The target is the Holliday junction resolvase RuvX from Mycoplasmoides: MYFVGLDVGSKTIGIAICNNINGIPSPLTTIKFNSNNYVQAVALLRKKLSFYFNENLIFIIGWPVNKDGSLNNATLRVEQFILELKKQIPKCEYKLQNEQYTTQFANELLFEMNIKSSLRSKNVDKVSALIILEMFLNENK

The starting binder is a nanobody: QVQLVESGGGLVQPGRSLRLSCAASGYDIKYQVMAWYRQAPGKQRELVASIFNPSSKRYADSVKGRFTISRDNGKNTVYLQMNSLKPEDTAVYYCNVEFEDYWGQGTQVTVSS

The two are predicted to dock like this:
């Protein structure tokens, strides 16, 4: 069974993967799509993960918490994504993971690794997805 | 088989309270948004409240301040505390796993003098 961590944004989805509940997760990729076009986002996700669907897959989707109080907009995006995910992949399994401060931690980790700022913004979504997946796996071992 | 079973409905006078329960079996609700919907006669089904965790709750404007959604993941159960009930709250109340086609049979709530 594969566990796929997702950090769902308005223009990108960060993706991380782990091959079992006790495994070590790794960043996979970031998909990019037109702003808030979750039909496109799910279609791209399906294509990217097509190899893994034959292996039993569960999505671990970050549930956003925003420190500036704009929670409703971010959660609406995740809800729109889930709705489209279930529409295109009706039998998919998913679980929600609270992602308080996950993106901030991802940026701090990439900064400590001395990664250029332009590469940090490119990689932060994958690292956020990794942290989401790691948090889920640690709570469910 | 996934089952959601609502209970706690009944006939009450305006201003009184009811507590609805939704017990889930065959499905772990911990990782899902759970919701209460209601449908009055001749009307479309409407969202009443939804919950992921204590910090992530949503309410219809018509019930804000009067209704409270909560959950007990250890009992695989969702609750709706309904205070200050009005005749307009009369409906069948349904429990749902949001974004899934898992619905309960419904429990009738009737608010009348």

The site on RuvX combines strand residues, including Trp63, Tyr94 and Leu96, with helical ones, including hydrophobic Ile82 and Leu83, acidic Glu79 and basic Lys86. The nanobody meets it with CDR1 (Tyr31, Gln32, Val33), CDR2 (Phe52, Ser56, Arg58) and CDR3 (Glu98, Phe99, Glu100). Numbering runs sequentially along each chain and follows no antibody scheme.

Each candidate mutates the baseline, the best nanobody so far. All structures and outcomes here are computed predictions, untested by experiment.

## Position 99

What happens if we mutate phenylalanine 99 to serine in CDR3?

Result: Predicted affinity decreases sharply. The binder's Phe99 rests against the target's Glu79, Ile82 and Leu83, whereas the serine candidate cannot be placed reliably. A small polar side chain probably leaves this helical patch uncovered.

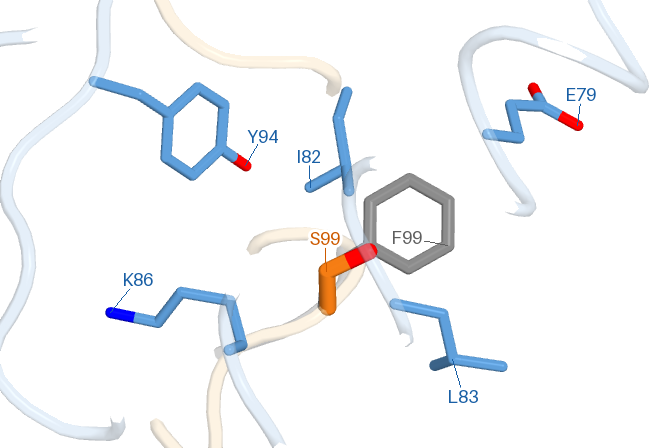
Phenylalanine 99 (gray) to serine (orange), overlaid on the baseline pose, with target residues including Glu79, Ile82 and Leu83 in blue. Each close-up shows one of several predicted models, with close polar atoms joined by dashes; the text counts only contacts that most of the models share.

## Position 55

Does mutating serine 55 to methionine in CDR2 make a difference?

Result: The mutation is predicted to be harmless but no real gain, so the baseline stays. Serine has no stable partner, and methionine only grazes the target's Asn66 and Gly69, apparently burying too little surface to matter.

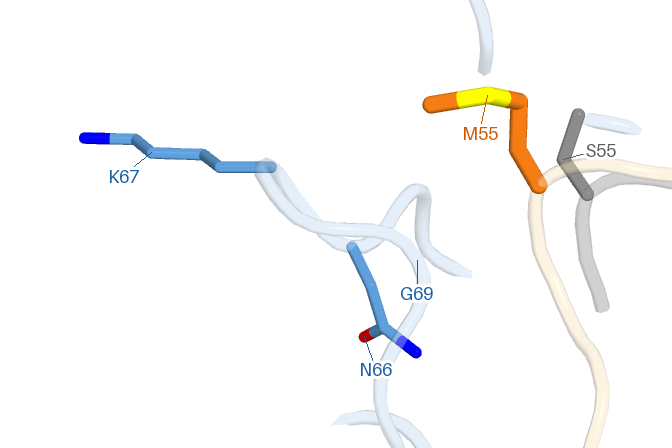
Serine 55 to methionine, with target Asn66, Lys67 and Gly69.

## Position 98

What about reversing a CDR3 charge, glutamate 98 to lysine?

Result: Predicted affinity increases, and this candidate becomes the baseline. Glutamate makes a backbone hydrogen bond to the target's Tyr94; lysine instead lightly touches its Glu79, where a positive charge plausibly suits better. CDR2 also changes partners: Asn53 and Ser55 gain hydrogen bonds to the target's Gln100, and Ser56 trades its bond with Trp63 for one with the Gly69 backbone.

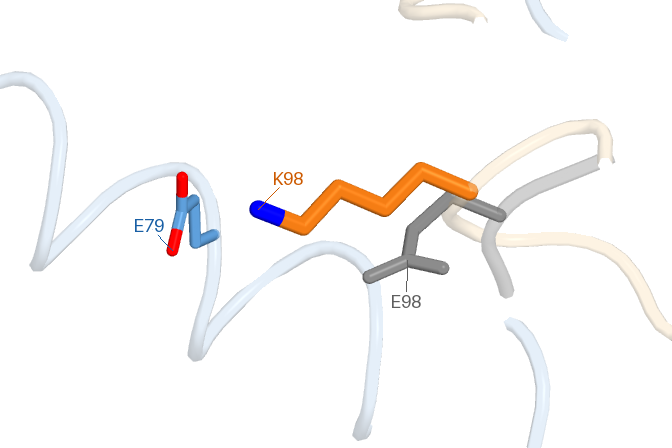
Glutamate 98 to lysine, with target Glu79.

## Position 99 again

How does phenylalanine 99 to tyrosine fare?

Result: It is predicted to be helpful and is carried forward. In this setting both rings lie against the target's Trp63, Glu79, Ile82 and Leu83. The tyrosine hydroxyl adds a hydrogen bond to Glu79, which may account for the gain in this particular sequence.

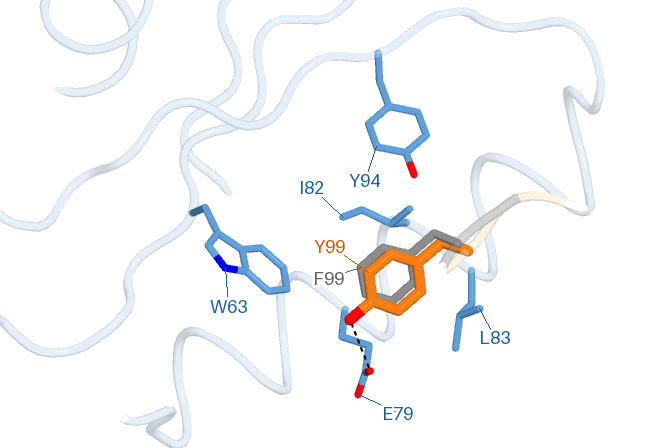
Phenylalanine 99 to tyrosine, with target Trp63, Glu79, Ile82 and Leu83.

## Positions 33, 52 and 55

What if we combine valine 33 to isoleucine, phenylalanine 52 to leucine and serine 55 to glutamate?

Result: Predicted affinity decreases greatly. Ile33 keeps contact with the target's Trp63 and adds Leu96, but Leu52 no longer reaches Asn98. Glu55 exchanges the bond to the target's Gln100 for a backbone bond with Gly69. The binder's Gln32 and Asn53 lose contacts too, and this candidate alone cannot apportion the blame.

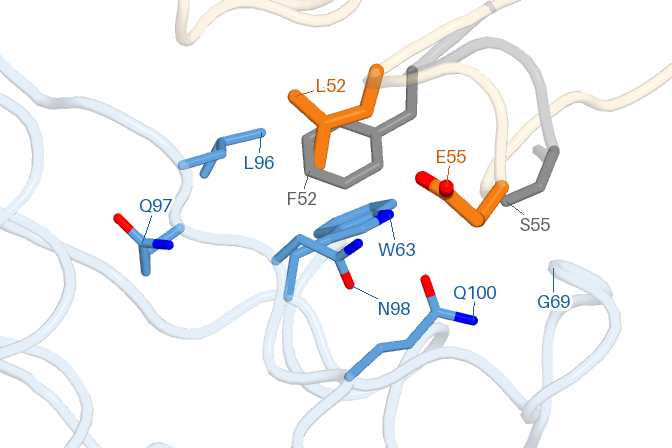
Phenylalanine 52 to leucine and serine 55 to glutamate, with target Trp63, Gly69, Leu96, Asn98 and Gln100.

## Position 52

What does phenylalanine 52 to leucine do by itself?

Result: It is predicted to be very harmful. Leucine still touches the target's Trp63 and Leu96 but misses Asn98, while the binder's Asn53 loses its bond to Gln100 and Ser56 its packing against Gly69. A broad, flat ring seems to support this loop in a way a branched side chain cannot.

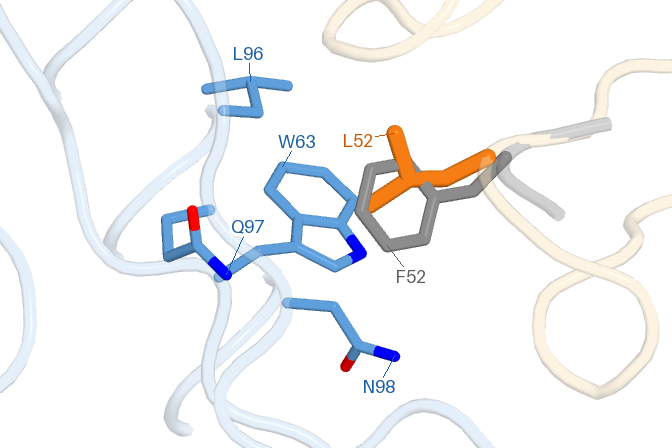
Phenylalanine 52 to leucine, with target Trp63, Leu96 and Asn98.

## Position 33

How does the site respond to valine 33 to leucine in CDR1?

Result: Predicted affinity decreases. Valine sits against the target's Trp63, while leucine only brushes Trp63 and Leu96. Both are hydrophobic, so the difference is probably one of shape.

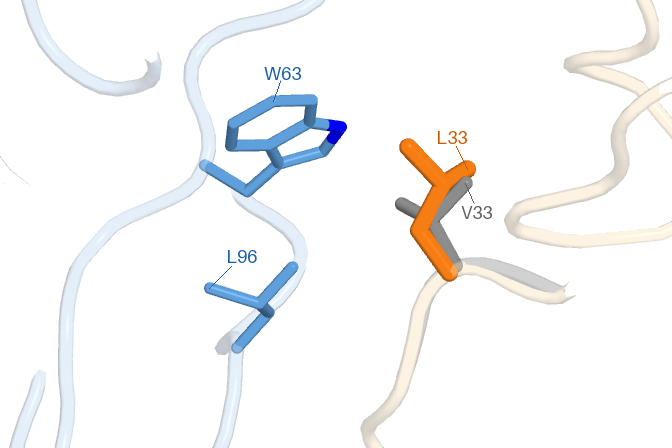
Valine 33 to leucine, with target Trp63 and Leu96.

## Position 32

What follows from glutamine 32 to glutamate, which adds charge at similar size?

Result: The mutation is predicted to be harmful. Glutamate keeps the packing and one hydrogen bond with the target's Tyr94 but loses the bond to its backbone, perhaps because a carboxylate lacks the amide's hydrogen donor. CDR2 loses its bonds to the target's Gln100 and Gly69, and its new links to Trp63 and Glu79 apparently do not compensate.

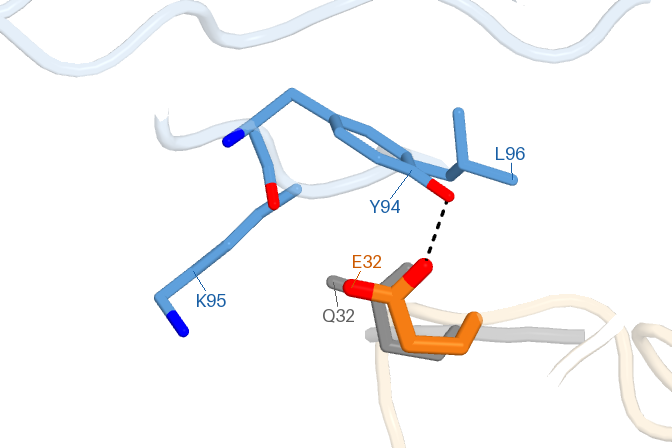
Glutamine 32 to glutamate, with target Tyr94, Lys95 and Leu96.

## Positions 53, 56 and 99

What do you expect from asparagine 53 to tyrosine, serine 56 to leucine and tyrosine 99 to histidine together?

Result: Predicted affinity decreases steeply. The original residues hydrogen-bond to the target's Gln100, Gly69 and Glu79, respectively, and Tyr99 also covers the helical patch. The candidate's position on the target is uncertain, so its contacts cannot explain the loss.

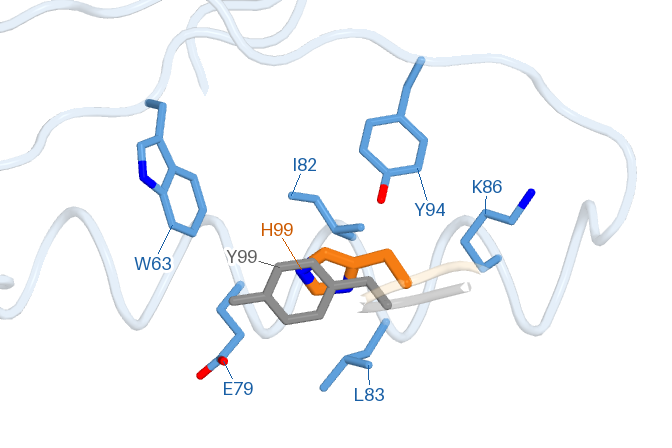
Tyrosine 99 to histidine, overlaid on the baseline pose, with target Trp63, Glu79, Ile82 and Leu83.

## Position 56

What happens with serine 56 to tyrosine?

Result: It is predicted to be harmful. Tyrosine leaves serine's partner, the target's Gly69, to lie against Trp63, Leu71 and Thr75 and hydrogen-bond to Glu79. Meanwhile the binder's Asn53 and Ser55 lose Gln100, and its Tyr99 loses Trp63. The ring appears to win contacts at other residues' expense.

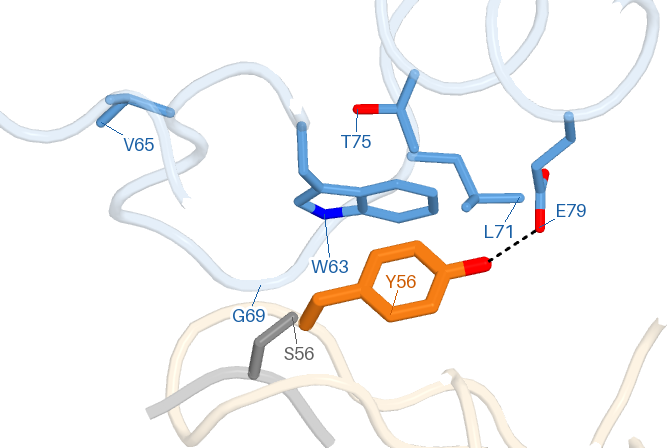
Serine 56 to tyrosine, with target Trp63, Gly69, Leu71, Thr75 and Glu79.

## Positions 55, 56 and 99

How does a candidate with serine 55 to arginine, serine 56 to asparagine and tyrosine 99 to isoleucine compare?

Result: The combination is predicted to be very harmful. It replaces the partners of the target's Gln100, Gly69 and helical patch at once, and no dependable binding arrangement emerges. Losing the ring at 99 may contribute, but that effect is not isolated.

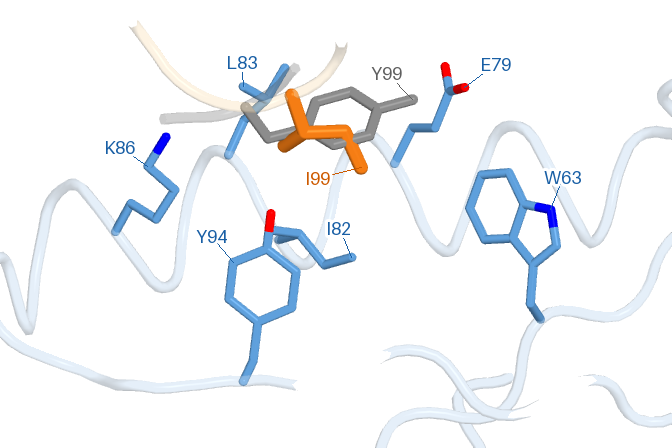
Tyrosine 99 to isoleucine, with target Trp63, Glu79, Ile82 and Leu83.

## Positions 32, 57 and 99

What about glutamine 32 to lysine, lysine 57 to arginine and tyrosine 99 to phenylalanine?

Result: Predicted affinity increases, and all three mutations enter the baseline. Lys32 keeps the packing on the target's Tyr94 and the bond to its backbone, but drops the second hydrogen bond. Position 57 has no lasting contact before or after. Phe99 still covers the helical patch, without the Glu79 bond or Trp63 contact.

Elsewhere the binder's Ser56 regains Trp63, while hydrogen bonds to the target's Gln100 and Glu139 disappear. These contacts do not clearly explain the gain, which belongs to the combination.

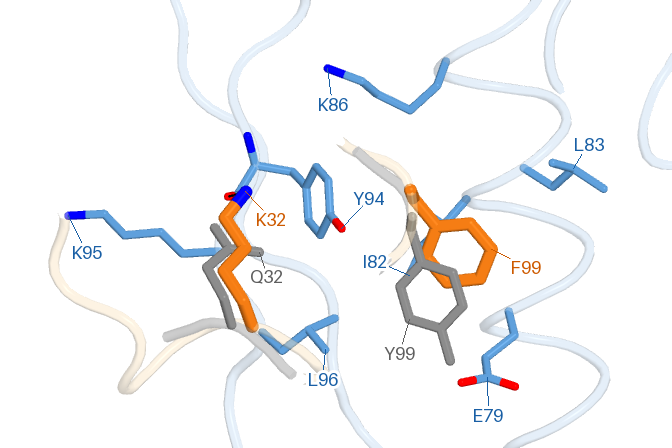
Tyrosine 99 to phenylalanine and glutamine 32 to lysine, with target Glu79, Ile82, Leu83 and Tyr94.

## Position 99 on this baseline

What does phenylalanine 99 to tyrosine do now?

Result: This time predicted affinity decreases sharply. Tyrosine again keeps the helical contacts and adds a hydrogen bond to the target's Glu79, so the contacts do not explain the reversal. The sequence differs from the earlier case only by Lys32 and Arg57, suggesting that the hydroxyl's value depends on the rest of the binder.

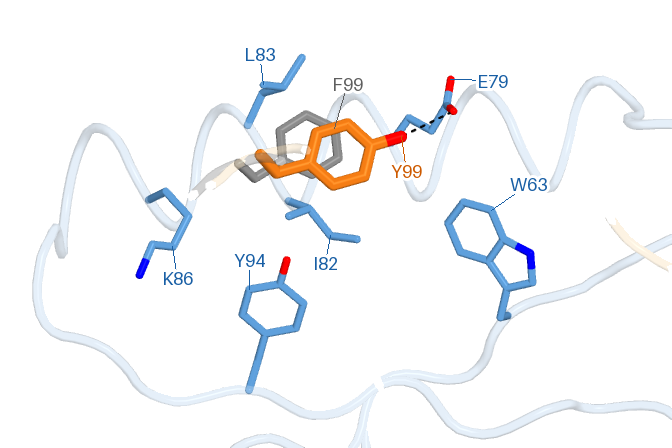
Phenylalanine 99 to tyrosine, with target Glu79, Ile82 and Leu83.

## Position 56 again

How does serine 56 to methionine fare?

Result: It is predicted to be strongly harmful. Serine both touches and hydrogen-bonds to the target's Trp63, and methionine gives that up for contact with Val65. The longer side chain probably cannot occupy serine's place.

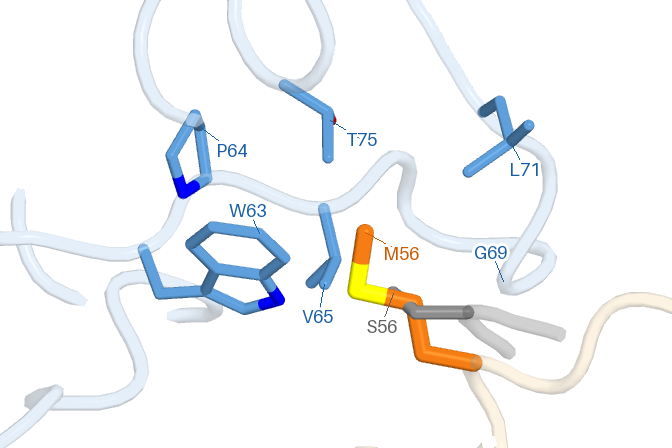
Serine 56 to methionine, with target Trp63 and Val65.

## Position 98 again

What is the effect of lysine 98 to aspartate?

Result: Predicted affinity decreases greatly. In this baseline Lys98 forms a salt bridge with the target's Glu79 and a backbone hydrogen bond to Tyr94. Aspartate keeps only the latter. Both acidic residues tried here fare worse than lysine, which points to charge complementarity.

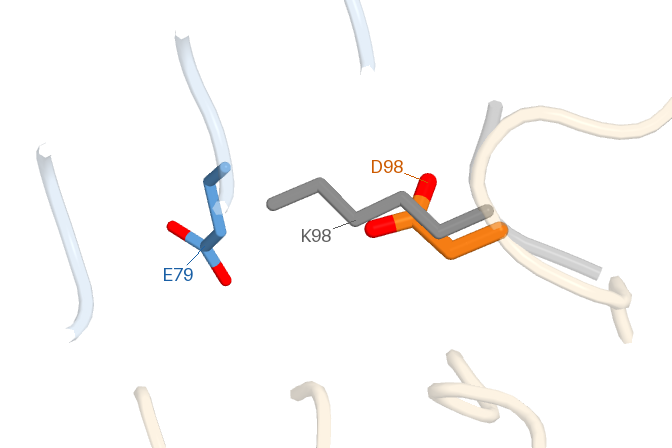
Lysine 98 to aspartate, with target Glu79.

## Positions 31, 56 and 99

What if we join tyrosine 31 to phenylalanine, serine 56 to glutamine and phenylalanine 99 to tryptophan in one candidate?

Result: The set is predicted to be very harmful. Phe31 touches the target's Asn140 but lacks tyrosine's hydrogen bond to it. Gln56 keeps the Trp63 bond and spreads onto the target's Val65, Gly69 and Leu71, while Trp99 adds contact with Trp63. The binder's Lys98 loses its salt bridge, a plausible cost that cannot be traced to any one mutation.

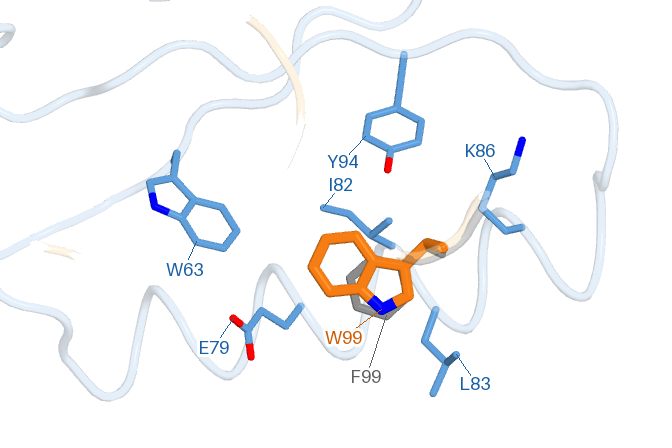
Phenylalanine 99 to tryptophan, with target Trp63, Glu79, Ile82 and Leu83.

## Position 52 again

What comes of phenylalanine 52 to serine?

Result: Predicted affinity decreases steeply. Ser52 touches and hydrogen-bonds to the target's Trp63 but abandons Leu96 and Asn98, although the binder's Pro54 picks up the latter. Its Ser56 also switches from Trp63 to Gly69. As with leucine, the ring's coverage seems to be what is missing.

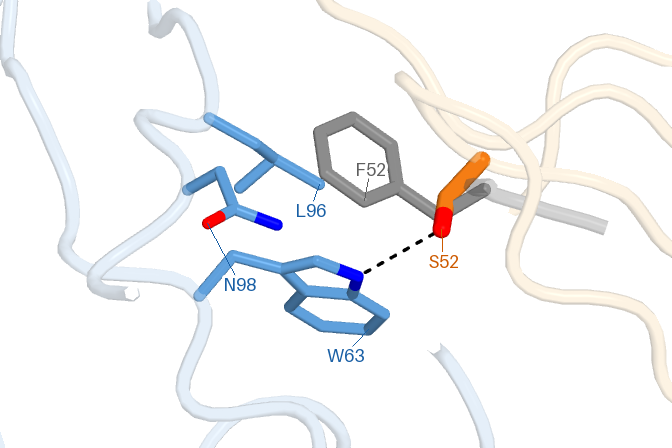
Phenylalanine 52 to serine, with target Trp63, Leu96 and Asn98.

## Histidine at position 56

How does the site respond to serine 56 to histidine?

Result: The mutation is predicted to be strongly harmful. Histidine preserves both interactions with the target's Trp63 and adds Thr75, and the binder's Tyr31 gains contacts with Leu96 and Glu139. Nothing in these contacts explains the loss, though it fits a preference for a small residue here.

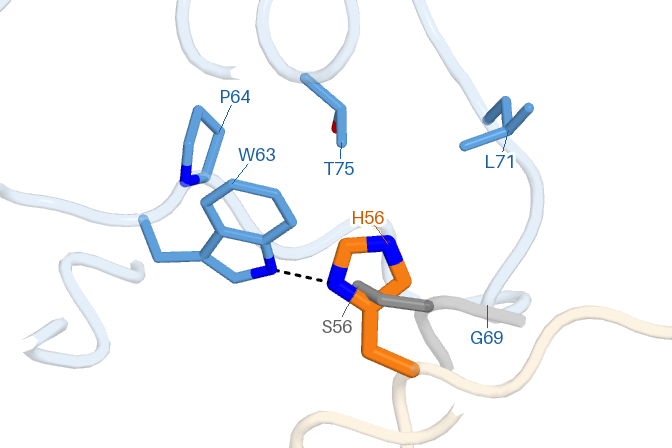
Serine 56 to histidine, with target Trp63 and Thr75.

## What the predictions favor

The best design overall is: QVQLVESGGGLVQPGRSLRLSCAASGYDIKYKVMAWYRQAPGKQRELVASIFNPSSRRYADSVKGRFTISRDNGKNTVYLQMNSLKPEDTAVYYCNVKFEDYWGQGTQVTVSS

It carries glutamine 32 to lysine, lysine 57 to arginine and glutamate 98 to lysine. Its predicted affinity is far above that of the start, and its interface is modelled with confidence.

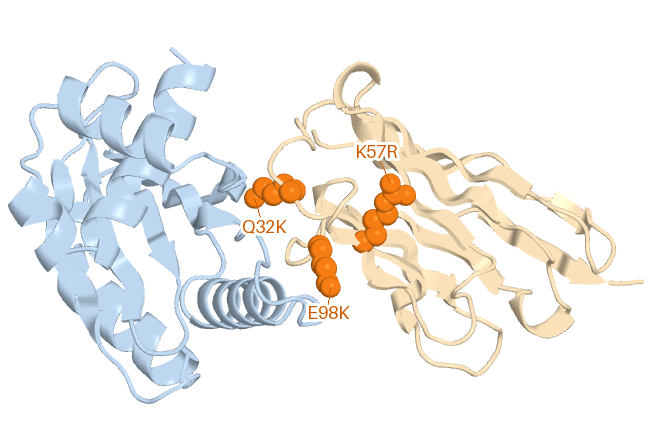
The final complex, with the target pale blue, the binder pale orange and side chains that differ from the start as orange spheres.

The predictions favor two aromatic anchors on the binder: Phe52 over the target's Trp63, Leu96 and Asn98, and Phe99 over its Glu79, Ile82 and Leu83. Tyrosine at 99 helps in one setting but is strongly disfavored alongside Lys32 and Arg57. Beside the target's Trp63, compact Val33 and small Ser56 are preferred.

Complementary charges surround these anchors. The binder's Lys98 and Arg58 pair with Glu79, and its Glu100 with Lys86, although only position 98 is varied here. In CDR1, Tyr31 rests on the target's Lys95 and Phe136 and hydrogen-bonds to Leu96 and Asn140, while position 32 appears to suit a donor for the Tyr94 backbone.

The predictions argue against acidic residues at 32 or 98, removing the ring at 52 or 99, and enlarging 56. Extra contacts alone are a poor guide on this surface, since several candidates gain them while predicted affinity decreases.